# Reading a nanobody interface on a YjgF-family protein, mutation by mutation

The starting design is a 122-residue nanobody (VHH) aimed at a putative translation initiation inhibitor of the YjgF family from *Cryptosporangium arvum*. All structures and binding effects here are computed predictions, and none is an experimental finding.

Target sequence: MNIQRTAINPSTWSAELGFHQGELVSGHTRTLYVSGQTATSADGKPQHDDDMAAQLALSLDNLAAVLDRAGMTFANLVRLNVYTTDVDLLFAHYGMIPARLGTATTTTMLGVTRLAIPSLLVELEGTAVS

Starting binder: QVQLVESGGGLVQAGGSLRLSCAASGSISNFYLKGWYRQAPGKQRELVAVIFDSGKIIYADSVEGRSTISSDNAKNTVYLQLSSLKPEDTAVYYCNAIPVPGATYSGIPEYWGQGTQVTVSS

A model of the two together, with the target as the first chain:
């Protein structure tokens, strides 16, 4: 049973920009929906106030920990949503995401007025399959 | 297609200054983001300073107050002035330019230079 991941591009313009409009996933038997991960410590306290790079690093660590507990890695991640209170600041650090993931996912990034905890700057929501 | 070439790196004494230049092979004046990143041995690449198309500038905390980024659109060049250099600033410094924000899509086309070594001796 092999998972198949097929790029879906009704138009050609996205390929010229280095991304796919969609990805069809088939042959998986488990789906993990990951709640939004932020820069929170193991006891639920927000960390790294005013530090986008540190918050993004910890948010990625927390995402990895959820994947690991499900017997998965970033290689299983098929969808990533990125929410931030400061899009320009996040883009200045955006390279941290593909560096950590090691593979492309379908991704949406949105700027929002604030996250649920006001000191937090970035939140990662994922979907993984195996 | 744009090529970026860094220059101005080298060996410098602690407390000294360097001016890094990034020459682009074509116009980058309307690019969303351009600037400088660095990578020290054994560390991940990190932000140093960037200029956005809006004129907004972001400096990493580690170089705030000791660095100035500027752009000369007529020469297609981005400059980074570093002063009060510390051994901790030793890294390969990379120029980066991003034509458009890739907010909603995976894989953002961006341009990187080959890097220039900055070594700060004590």
């Amino acid at each position: 049973m092999n998972i198949q991941r097929t790029a879906i591009n009704p138009s050609t313009w996205s390929a010229e920009l280095g991304f796919h409009q969609g990805e069809l996933v088939s042959g998986h038997t488990r789906t993990l929906y990951v709640s939004g991960q932020t820069a929170t410590s193991a006891d639920g306290k927000p960390q790294h106030d005013d530090d986008m790079a540190a918050q993004l690093a910890l948010s990625l660590d927390n995402l990895a920990a959820v994947l690991d507990r499900a017997g998965m890695t970033f290689a299983n991640l098929v969808r990533l949503n990125v929410y931030t209170t400061d899009v320009d600041l996040l883009f200045a650090h955006y390279g941290m995401i593909p560096a950590r993931l090691g593979t492309a996912t379908t991704t949406t990034m949105l700027g929002v007025t604030r996250l649920a905890i006001p000191s937090l700057l970035v939140e990662l929501e994922g979907t993984a399959v195996s | 297609q744009v090529q970026l070439v860094e220059s101005g790196g080298g060996l410098v004494q602690a407390g000294g200054s360097l001016r890094l230049s990034c020459a682009a092979s074509g116009s980058i004046s309307n690019f969303y983001l351009k600037g400088w990143y660095r990578q020290a041995p054994g560390k991940q690449r990190e932000l140093v300073a960037v200029i956005f198309d809006s004129g907004k500038i972001i400096y990493a905390d580690s170089v705030e107050g000791r660095s100035t980024i500027s752009s000369d659109n007529a020469k297609n060049t981005v400059y980074l002035q570093l002063s009060s250099l510390k051994p901790e600033d030793t890294a390969v410094y990379y120029c980066n330019a991003i034509p458009v924000p890739g907010a909603t899509y995976s894989g953002i086309p961006e341009y990187w230079g080959q890097g220039t070594q900055v070594t700060v001796s004590s």

Numbering runs sequentially along each chain, with no antibody scheme applied.

Much of the binder sits against one target helix. Y32 in CDR1 hydrogen-bonds to target D88 and leans on target F91, while framework residues Y37 and L47 cover target A92 and H93. In CDR2, F52 and I58 meet target D88 and L89, and K56 forms a salt bridge with target D86.

CDR3 reaches further. Its A103 makes a backbone hydrogen bond with target M109, Y105 lies against target W13 and F19, I108 against target F91, and P109 against target L17.

Each trial mutates the working design, meaning the best one so far.

## Trial 1: Y32K

In this binder, Y32K is predicted to reduce binding. The tyrosine hydrogen-bonds to target D88 and rests against both D88 and F91. Lysine might seem a natural partner for an aspartate, but the variant has no reliable pose to inspect. Plausibly a flexible charged chain cannot replace a ring that supplies packing as well as a hydrogen bond. Y32 stays.

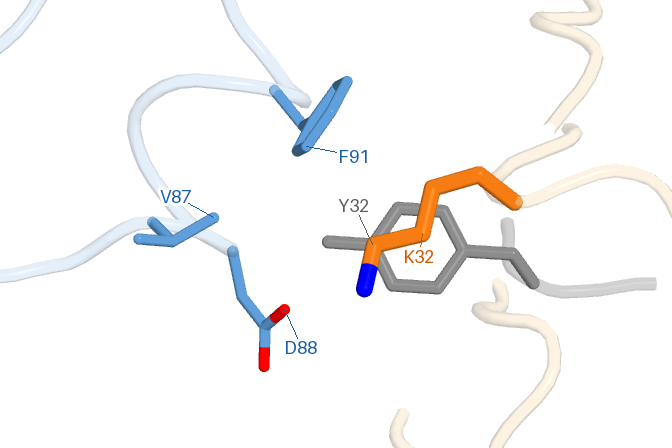
Y32K near target V87, D88 and F91, with the old side chain gray, the new one orange and target residues blue. In every panel, a dashed line is a polar contact in that particular model; the text follows the consensus of the predictions, so the two can differ.

## Trial 2: L33F

Once L33F is made, the modelled interaction is badly undermined. L33, in CDR1, only grazes target F91 and A92, so a larger hydrophobe looks like a way to fill space. Yet the phenylalanine variant cannot be placed with confidence. The ring may crowd the interface or the binder's own loops, so the leucine remains.

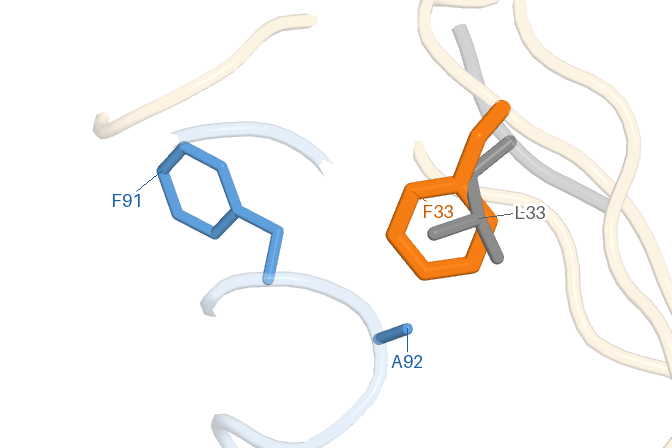
L33F beside target F91 and A92.

## Trial 3: L33D

L33D, compared with the working design, produces much looser predicted binding, again without a dependable pose. Aspartate would put a charge beside the nonpolar target F91 and A92. Taken with the phenylalanine result, this suggests that both shape and greasiness matter here, however light the leucine's contact. The mutation is dropped.

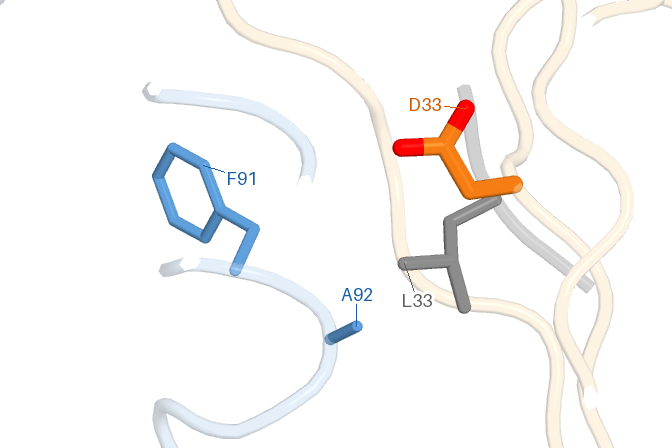
L33D, overlaid on the earlier design's pose, with target F91 and A92.

## Trial 4: P109L

With P109L, the binder is predicted to hold tighter than the working design. The CDR3 proline touches target L17, whereas leucine reaches both E16 and L17. The pose also moves, bringing binder V100 against target L17 and binder T104 and Y105 against target F91.

A longer nonpolar side chain suits this patch, and removing proline may also free the loop to settle differently. P109L is carried forward.

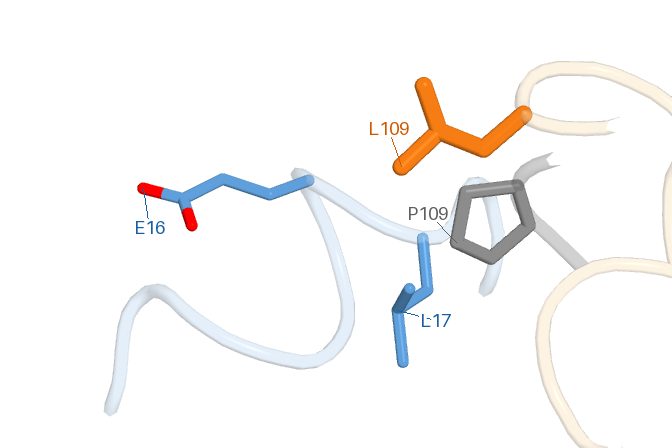
P109L with target E16 and L17.

## Trial 5: Y105L

The binder carrying Y105L is expected to roughly match the working design. In the current pose, this CDR3 tyrosine spans target F19, F91, Y94, T107 and M109. Leucine retains only F91 and Y94. Binder S106 gains a hydrogen bond to the backbone of target L17, while binder V100 loses touch with that residue.

A smaller hydrophobe seems adequate in this pose, perhaps because the changes offset each other. With no clear gain, Y105 stays.

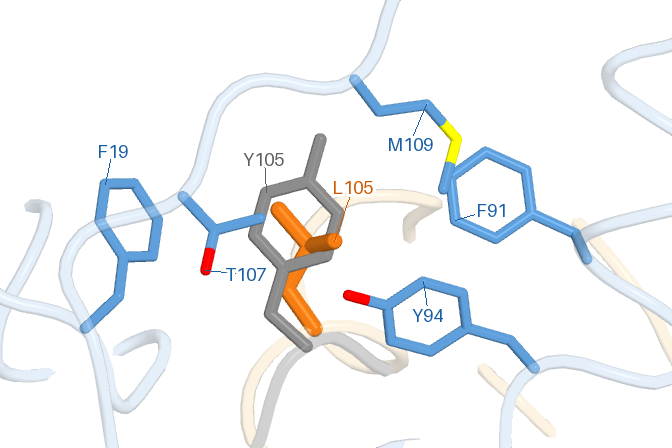
Y105L among target F19, F91, Y94, T107 and M109.

## Trial 6: G107N

In this binder, G107N boosts predicted binding. The CDR3 glycine has no consistent target contact, and asparagine only brushes target P98 and A104.

The larger change is a shift in pose. Binder L33 now sits against target F91, and the backbones of binder Y105 and S106 hydrogen-bond to target Y94. The contacts gained in trial 4 by binder V100, T104 and Y105 disappear. Replacing a flexible glycine probably favors a different loop shape, which may matter more than the asparagine's own contacts. G107N joins the working design.

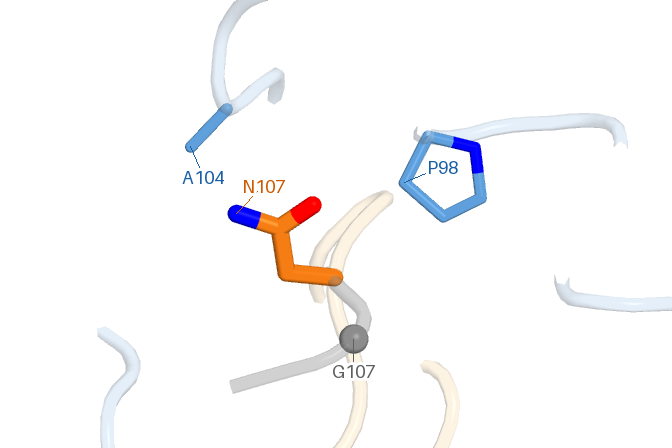
G107N near target P98 and A104, with the old binder superposed on the new pose.

## Trial 7: S106Q

Once S106Q is made, the computed interaction is weakened. The serine is the hub of a CDR3 hydrogen-bond network. Its backbone bonds to target Y94, T105 and T107, and its side chain bonds to the backbones of target T103 and T105.

Glutamine gives this up to lie against target H20 and A104. Binder N107 picks up target G18, but binder Y105 loses target F19. The site appears to need a short polar side chain that lets the backbones approach closely, so S106 is kept.

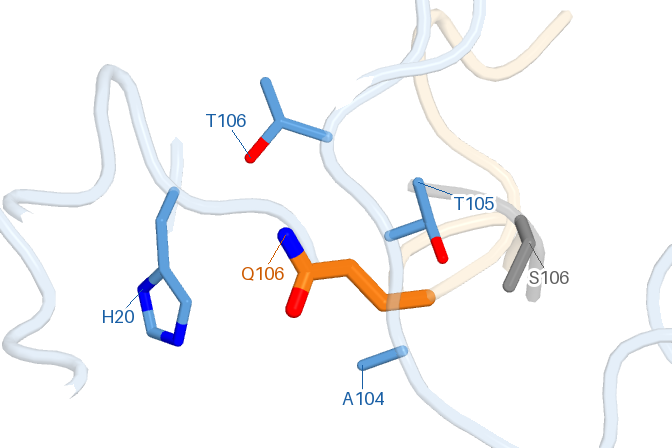
S106Q with target H20, A104, T105 and T106, the old binder overlaid on the new pose.

## Trial 8: G102R

G102R, set against the working design, gives tighter predicted binding. This CDR3 glycine makes only glancing contact with target F91, while arginine extends to target L17. No salt bridge appears, so the benefit may come from the long aliphatic part of the side chain lying against the leucine. G102R is carried forward.

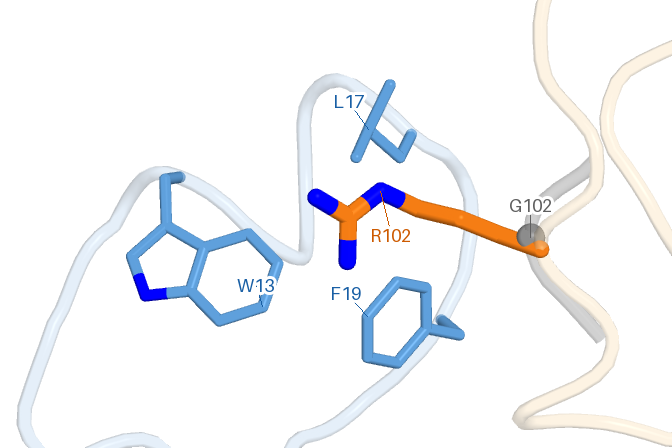
G102R with target W13, L17 and F19.

## Trial 9: I58L

I58L leaves the binder about on par with the working design in the prediction. Either isomer at this CDR2 position rests on target L89. Elsewhere, binder R102 gains contact with target F19, and binder K56 loses its salt bridge to target D86. The position seems to accept either branched hydrophobe, and I58 stays.

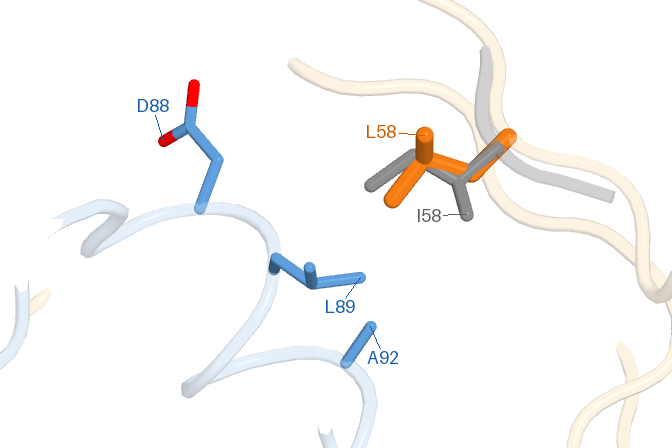
I58L near target D88, L89 and A92.

## Trial 10: P101F

The binder carrying P101F is predicted to fall far short of the working design. The CDR3 proline sits against target F91, but phenylalanine finds no lasting contact. The pose shifts, with binder A103 leaving target Y94 and M109 and binder T104 leaving target F19. Binder K56 does gain packing against target D88.

The proline probably shapes the loop so that its neighbors land on the target. It is retained.

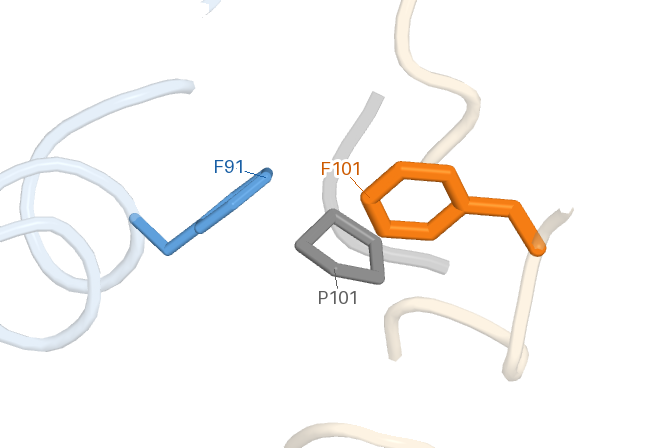
P101F and target F91, with the old binder placed on the new pose.

## Trial 11: I98V

In this binder, I98V makes no clear difference to predicted binding. The isoleucine, at the base of CDR3, just skims target F91, and the shorter valine has no regular contact. That marginal touch apparently contributes little. The working design keeps I98.

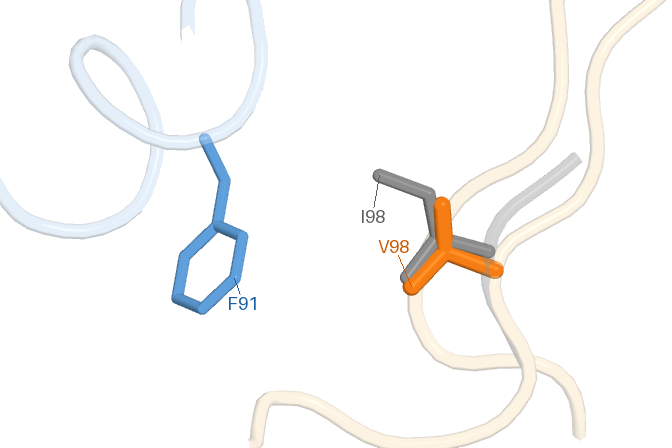
I98V near target F91.

## Trial 12: S106Y

Once S106Y is made, the predicted interaction suffers. Like glutamine, tyrosine trades the serine's hydrogen bonds for contact with target H20 and A104. Binder N107 gains target P98, but binder Y105 loses its backbone bond to target Y94 and its contact with target T105.

Two chemically different replacements lose the same network, which points to size as the likely problem. S106 stays.

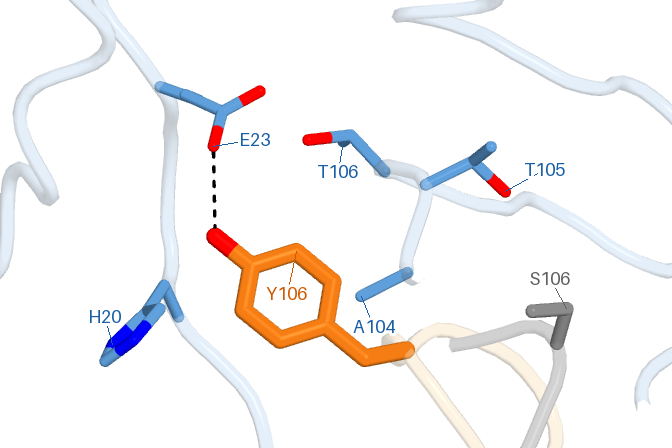
S106Y with target H20, E23, A104, T105 and T106, the old binder superposed on the new pose.

## Trial 13: Y105D

Y105D produces far looser modelled binding than the working design. By now the tyrosine lies across target F19, H20, A104, T105 and T106, with its backbone bonded to target Y94. Aspartate keeps only F19, although binder K56 gains contact with target D88 and binder R102 with target W13.

Leucine was tolerated here in an earlier pose, so the likely need is nonpolar bulk, which a short charged group cannot supply. The mutation is discarded.

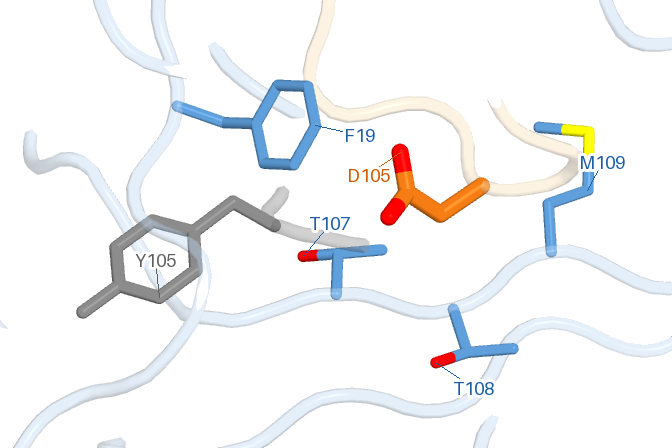
Y105D with target F19, T107, T108 and M109, the old binder overlaid on the new pose.

## Trial 14: A103P

With A103P, binding is predicted to be looser than in the working design. Alanine and proline at this CDR3 position both touch target F91, Y94 and M109, and binder R102 even gains target W13. The contacts do not explain the loss, though proline may strain the loop backbone. A103 remains.

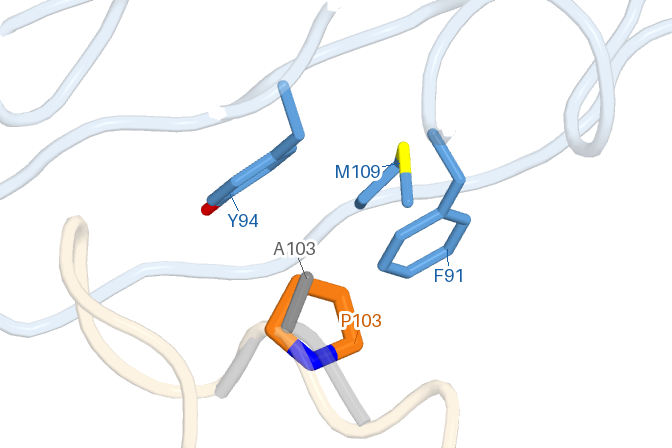
A103P against target F91, Y94 and M109.

## Trial 15: L33P

The binder carrying L33P is expected to do far worse than the working design. The leucine now rests against target F91, and the proline variant yields no trustworthy pose. Proline removes the leucine's reach and its backbone NH, so it may disturb both the contact and the local fold. L33 is kept.

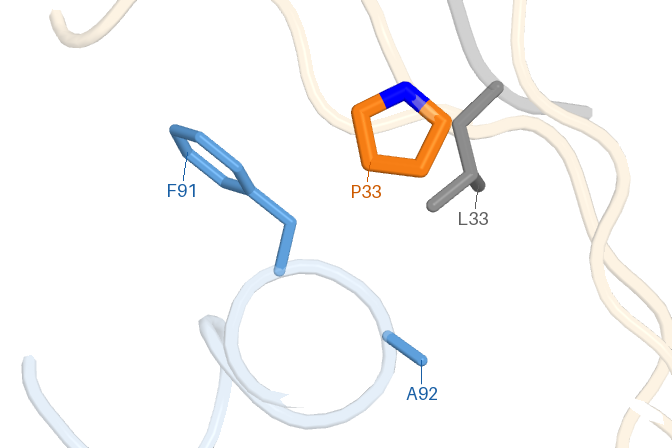
L33P beside target F91 and A92.

## The resulting design

The best design combines P109L, G107N and G102R, all in CDR3. Its predicted binding is far better than the starting design's, and its interface is modelled with confidence.

Final binder: QVQLVESGGGLVQAGGSLRLSCAASGSISNFYLKGWYRQAPGKQRELVAVIFDSGKIIYADSVEGRSTISSDNAKNTVYLQLSSLKPEDTAVYYCNAIPVPRATYSNILEYWGQGTQVTVSS

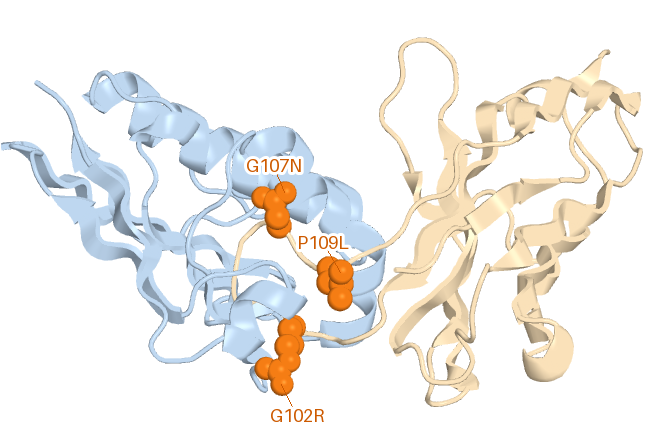
The whole final complex, with the target pale blue, the binder pale orange and side chains that differ from the start as orange spheres.

## What this target wants from a binder

The predictions favor close nonpolar packing around target F91, supplied by binder Y32, L33, P101, A103 and I108. They prefer tyrosine at 32, which also bonds to target D88, along with leucine at 33, proline at 101 and alanine at 103. Along the same helix, binder Y37, L47, F52 and either I58 or L58 provide cover, and binder K56 pairs with target D86 and D88.

The other anchor is the CDR3 stretch from 104 to 106, which hydrogen-bonds to target Y94 and to the backbone around target T103 to T107. It favors nonpolar bulk at binder position 105 and a small serine at 106.

The predicted gains come from arginine at binder position 102, reaching target L17, and from asparagine at 107 and leucine at 109. The last two may act through loop shape, since L109 is not among the final contacts.

The predictions argue against charge at binder positions 32, 33 and 105, bulky rings at 33 and 101, larger side chains at 106, and proline at 33 or 103.